Side-chain substitutions in a minibinder against a Microbacterium LGFP repeat-containing protein

The starting design is a helical minibinder of 76 residues, set against an LGFP repeat-containing protein from Microbacterium, possibly a single domain of it. All structures and binding effects described here are computed, and none has been measured.

Target: SAGPYRANYLAAGGPSGPWGWPTGAAACRLAGGGCTMSFQAGVVAWSTATGSVLIPQILATEWTRRGATDSALGYPTAPATVSGTVTTQRFQNGTLAYDASTKTYS

Starting design: DAAEIAALLRQLSPEDQQFIWNVVTDRRPSASSVARARRILRKVTGGRGEERETAILRRLRRLLSPFSPDPADRAR

Binder helices 1, 2 and 4 form the interface. Binder L9, I20, W21, L60 and L64 surround the target's loop residue W21, and binder Q17 hydrogen-bonds to it. Binder R10 hydrogen-bonds to the backbone of target P15, S16 and G17, while binder F67 lies against target Y5, R6, Y9, M37 and F39. Substitutions always refer to the binder, and each mutant is made from and compared with the incumbent, the best design so far.

1. R10N/Q17L is predicted to diminish binding sharply. The mutant has no reliable pose, so its contacts cannot be read. Asparagine lacks the reach of R10 in helix 1, and leucine in helix 2 cannot reproduce the hydrogen bond from Q17 to target W21. Either loss could be responsible.

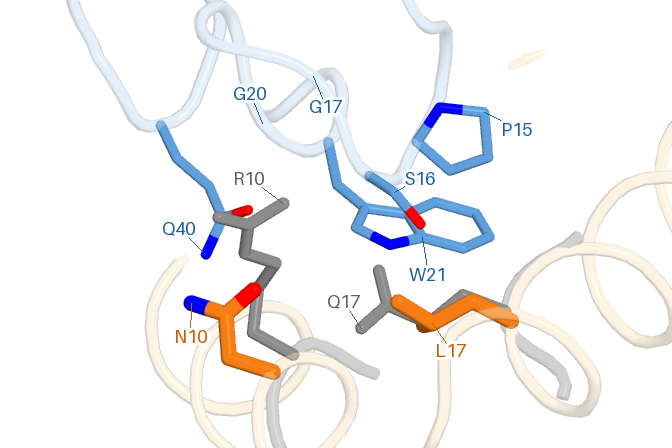
R10N/Q17L near target P15, S16, G17, W21 and Q40, with old side chains gray, new ones orange and target residues blue. The close-ups each come from a single predicted structure, whose polar contacts are dashed; some don't hold up in repeat predictions, and the text doesn't count them.

2. With W21F/D73E, predicted affinity rises, and the mutant becomes the incumbent. Binder F21 in helix 2 keeps the tryptophan's contacts with target Y9, L10, P15 and W21, and binder Q17 now also rests against target W21. Position 73 in helix 5 has no persistent contact before or after. The smaller ring may fit better, although this pair does not isolate it.

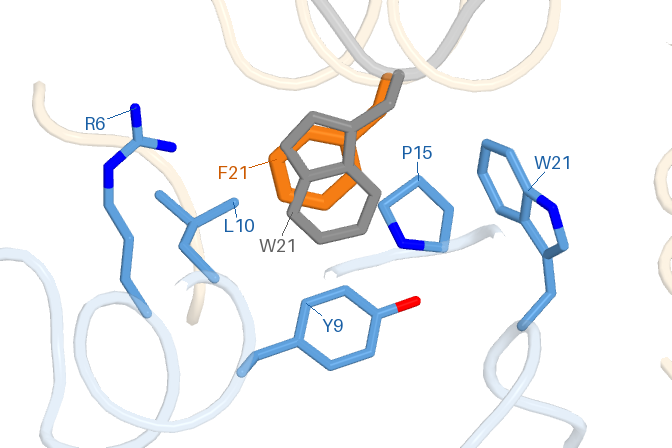
W21F beside target Y9, L10, P15 and W21.

3. L9I/T25Y lowers predicted affinity. Binder I9 still meets target W21. In helix 2, where T25 only grazed target R6, Y25 hydrogen-bonds to it and reaches target L10, while binder A3 gains target T23. However, binder R10 loses its hold on target S16 and G17, which may outweigh these gains.

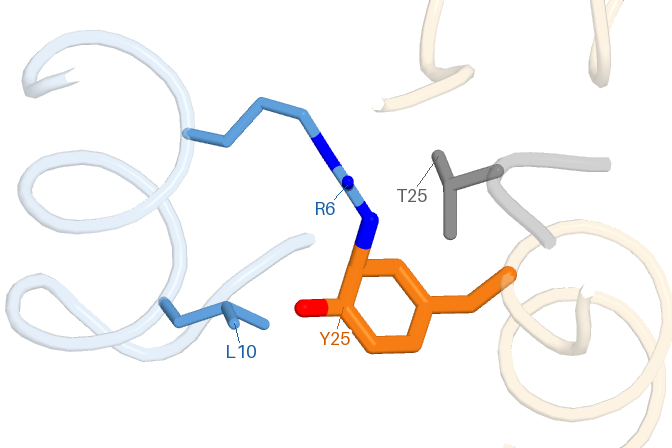
T25Y with target R6 and L10.

4. Predicted affinity falls with F21L/S68Q/R74G. Binder L21 retains target P15 and W21 but not Y9 or L10, suggesting that leucine is too small to span this hydrophobic patch. Binder R10 again lets go of target S16 and G17. Neither Q68 in the binder's loop nor G74 in helix 5 engages the target steadily, though either could contribute indirectly.

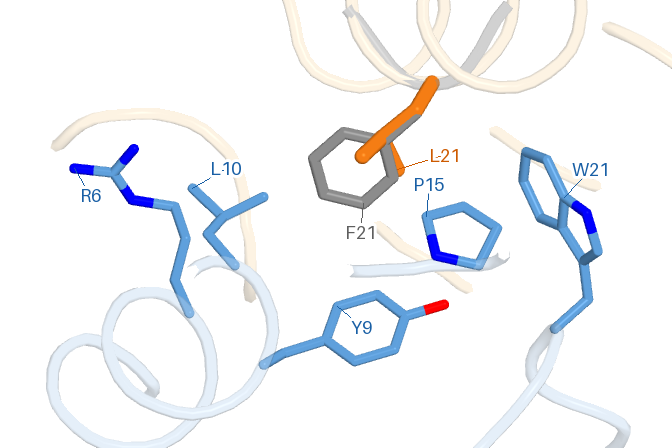
F21L among target Y9, L10, P15 and W21.

5. P66D leaves predicted binding about the same, and the incumbent stays. The proline in helix 4 only skims target A2, G3, Y5 and A26, and the aspartate skims A2 and A26, so little seems at stake. Binder L64 loses target W21 without evident cost.

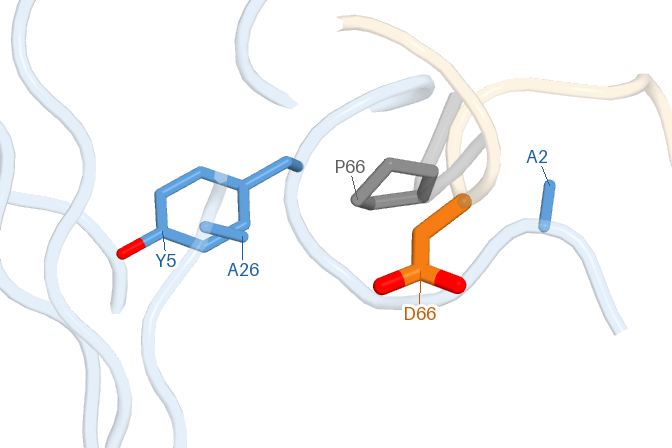
P66D near target A2, Y5 and A26.

6. F67L is predicted to boost binding and is carried forward. The leucine in helix 4 keeps target Y5 and Y9 and the backbone hydrogen bond to target R6, but gives up packing against R6, M37 and F39. Binder P66 now settles onto target A26 and M37. A smaller hydrophobic side chain may let this end of the helix sit closer.

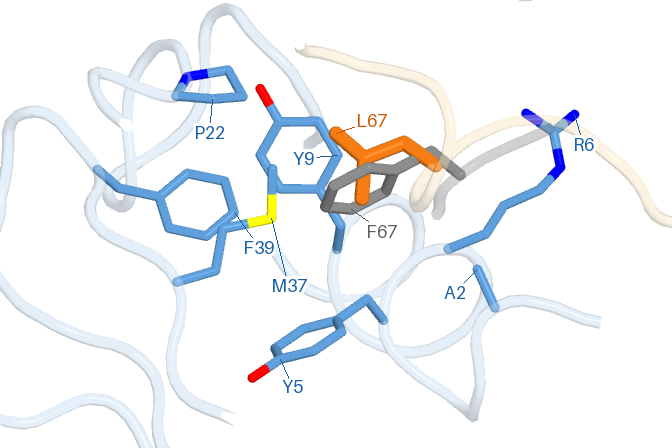
F67L with target Y5, R6, Y9, M37 and F39.

7. P66D, made on the new incumbent, is predicted to diminish binding. The aspartate keeps target A26 and hydrogen-bonds to its backbone, but loses target M37. The proline now has nonpolar contacts to give up, which may explain why the same substitution was neutral before.

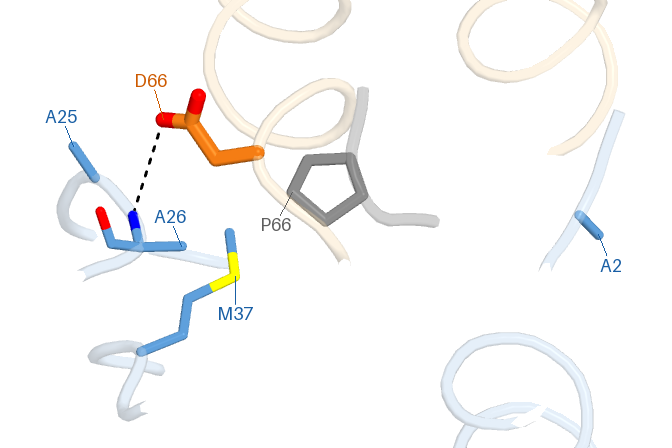
P66D beside target A26 and M37.

8. Predicted affinity is essentially unchanged by Q18R, which is not kept. Binder Q18 in helix 2 only brushes target P15, and the arginine finds no steady partner, consistent with a position at the rim of the interface.

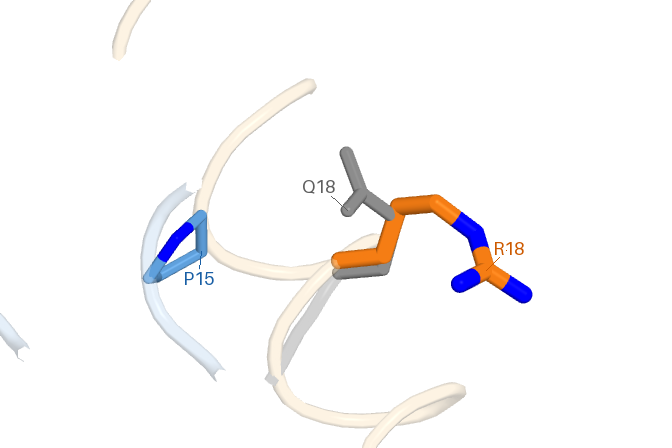
Q18R near target P15.

9. For A6Y/L9I, predicted affinity falls steeply. Binder A6 in helix 1 touched target Q40 and bonded to it through the backbone. The tyrosine instead lies against target W21 and P22, hydrogen-bonding to the P22 backbone. Binder I9 keeps target W21 and binder T25 gains a bond to target R6, but binder A2 leaves target T23 and binder R10 loses its bonds to target P15 and S16. The large ring may displace helix 1, although L9I could share the blame.

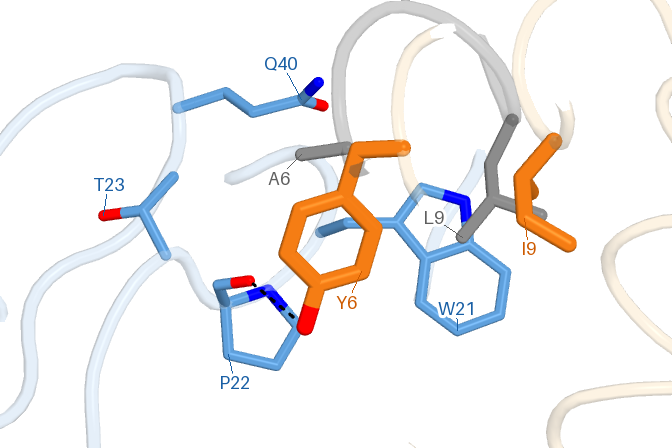
A6Y/L9I with target W21, P22, T23 and Q40.

10. L9A has little effect on predicted binding and is not adopted. Alanine still reaches target W21, so the longer side chain appears dispensable, even though binder F21 loses contact with that tryptophan.

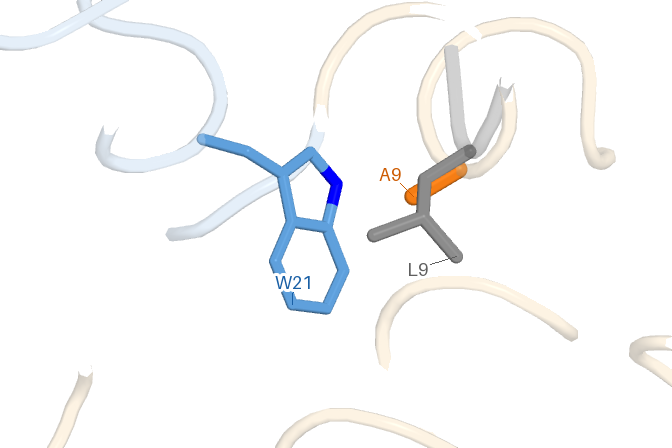
L9A next to target W21.

11. F21W is predicted to diminish binding greatly. The tryptophan meets the same target residues, Y9, L10, P15 and W21. Binder L67 gains target F39, but binder Q17 loses its packing against target W21 and binder P66 loses target M37. This single substitution favors phenylalanine, perhaps because the larger ring shifts its neighbors.

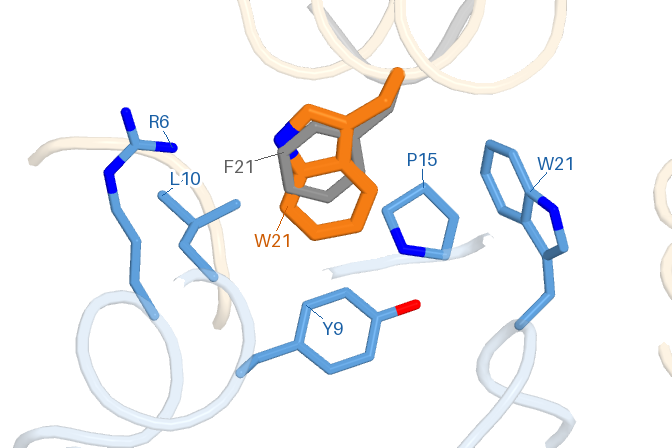
F21W among target Y9, L10, P15 and W21.

12. A large drop in predicted affinity follows R10E/F21W/S68K. Binder E10 touches only target Q40, and its carboxylate cannot donate the hydrogen bonds that arginine made to the target loop. Binder W21 keeps the phenylalanine's partners, and K68, like the serine, only grazes target R6. Since F21W alone is very costly, the share due to R10E is unknown.

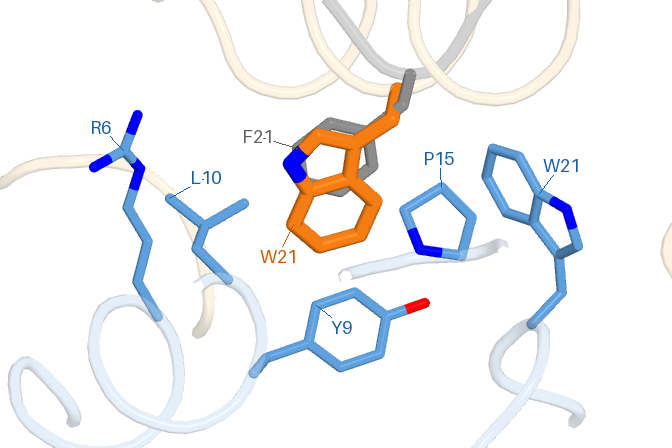
F21W, from the triple mutant, with target Y9, L10, P15 and W21.

13. L9A/L64A/P66D raises predicted affinity and replaces the incumbent. Binder A9 keeps target W21, while A64 in helix 4 withdraws from it and only brushes target P22. Binder D66 now bonds to the backbone of target A26 while retaining M37. Binder L67 gains target F39, and binder Q17 shifts its packing from target W21 to P15. Neither L9A nor P66D helped alone, so trimming the leucines may make room for the aspartate to seat well, but L64A is never tested separately.

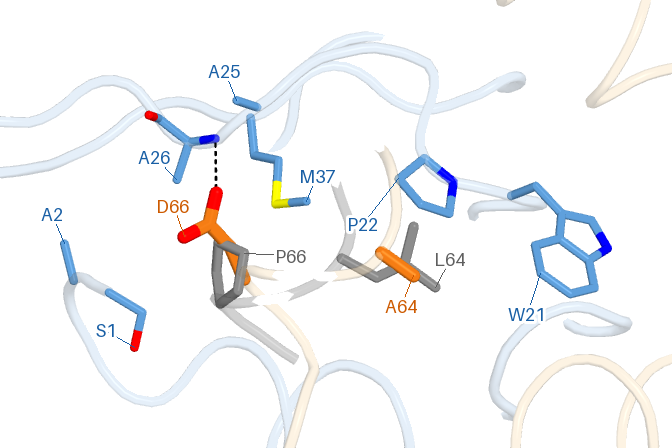
P66D and L64A with target W21, P22, A26 and M37.

14. Predicted affinity falls markedly with A3Q/A6W/Q17E. Binder Q3 loses the alanine's faint contact with target T23, and binder W6 touches target Q40 without the backbone bond. Binder E17 keeps the hydrogen bond to target W21 and adds one to S16, yet binder R10 loses its bonds to target P15 and S16. Bulk at position 6 may again disturb helix 1, or the glutamate may compete with the loop for R10.

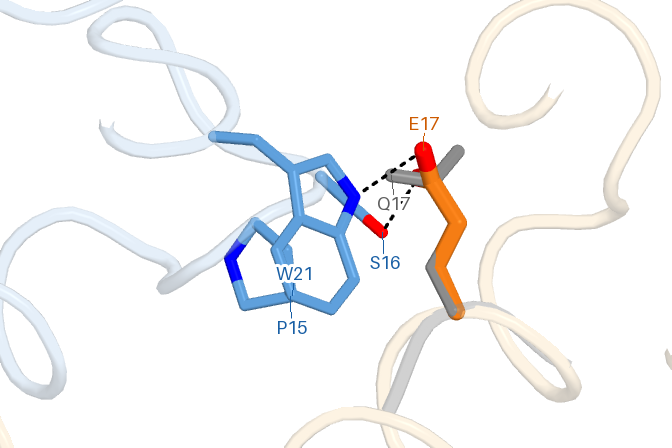
Q17E with target P15, S16 and W21.

15. Q17I/L60W/S68Q is predicted to weaken binding severely. Binder I17 touches target P15 and W21 but cannot hydrogen-bond to the indole. Binder W60 in helix 4 still meets target W21, and Q68 remains marginal. Binder I5 and V24 gain target W21 as A9 loses it, and the bonds from binder A6 to target Q40 and from binder R10 to target P15 disappear. The pocket appears to rearrange, with no single cause identifiable.

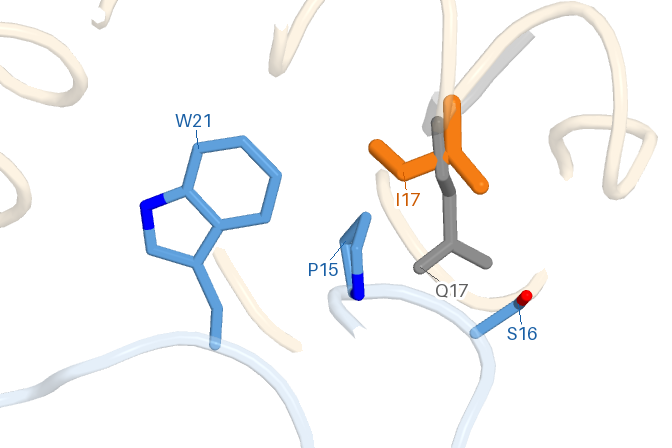
Q17I beside target P15, S16 and W21.

16. F21Y brings a large fall in predicted affinity. The tyrosine retains target Y9, L10, P15 and W21, but binder L67 loses target Y5 and its backbone bond to target R6. The added hydroxyl may be hard to accommodate in this nonpolar patch, though the local contacts do not explain so large an effect.

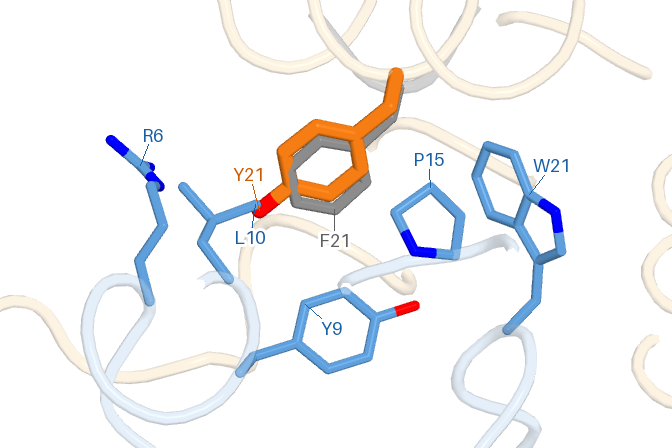
F21Y among target Y9, L10, P15 and W21.

The best design overall is mutant 13, which differs from the start by L9A/W21F/L64A/P66D/F67L/D73E. Its interface is modelled with confidence, and its predicted binding is far stronger than the starting design's.

Final design: DAAEIAALARQLSPEDQQFIFNVVTDRRPSASSVARARRILRKVTGGRGEERETAILRRLRRLASDLSPDPAERAR

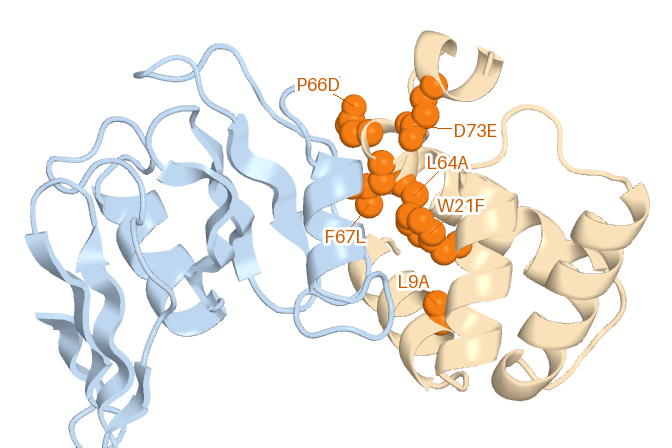
The final complex, with the target pale blue, the binder pale orange and side chains that differ from the start as orange spheres.

Against this target, the predictions favor moderately sized hydrophobic side chains combined with hydrogen bonds to the loops. Binder position 21, facing target Y9, L10, P15 and W21, does best with phenylalanine. Tryptophan and tyrosine are disfavored there, and leucine covers less of the patch. Position 67 prefers leucine to phenylalanine against target Y5 and Y9. Binder A9, I20 and L60 supply nonpolar contact with target W21.

The favored designs keep binder R10 bonded to the backbone of target P15 to G17, Q17 bonded to target W21, and a small A6 against target Q40, although none of these positions is varied alone. D66 improves predicted binding only in the company of A9 and A64. The changes to avoid are added bulk at positions 6 and 21, and new contacts that come at the expense of the hydrogen bonds from R10.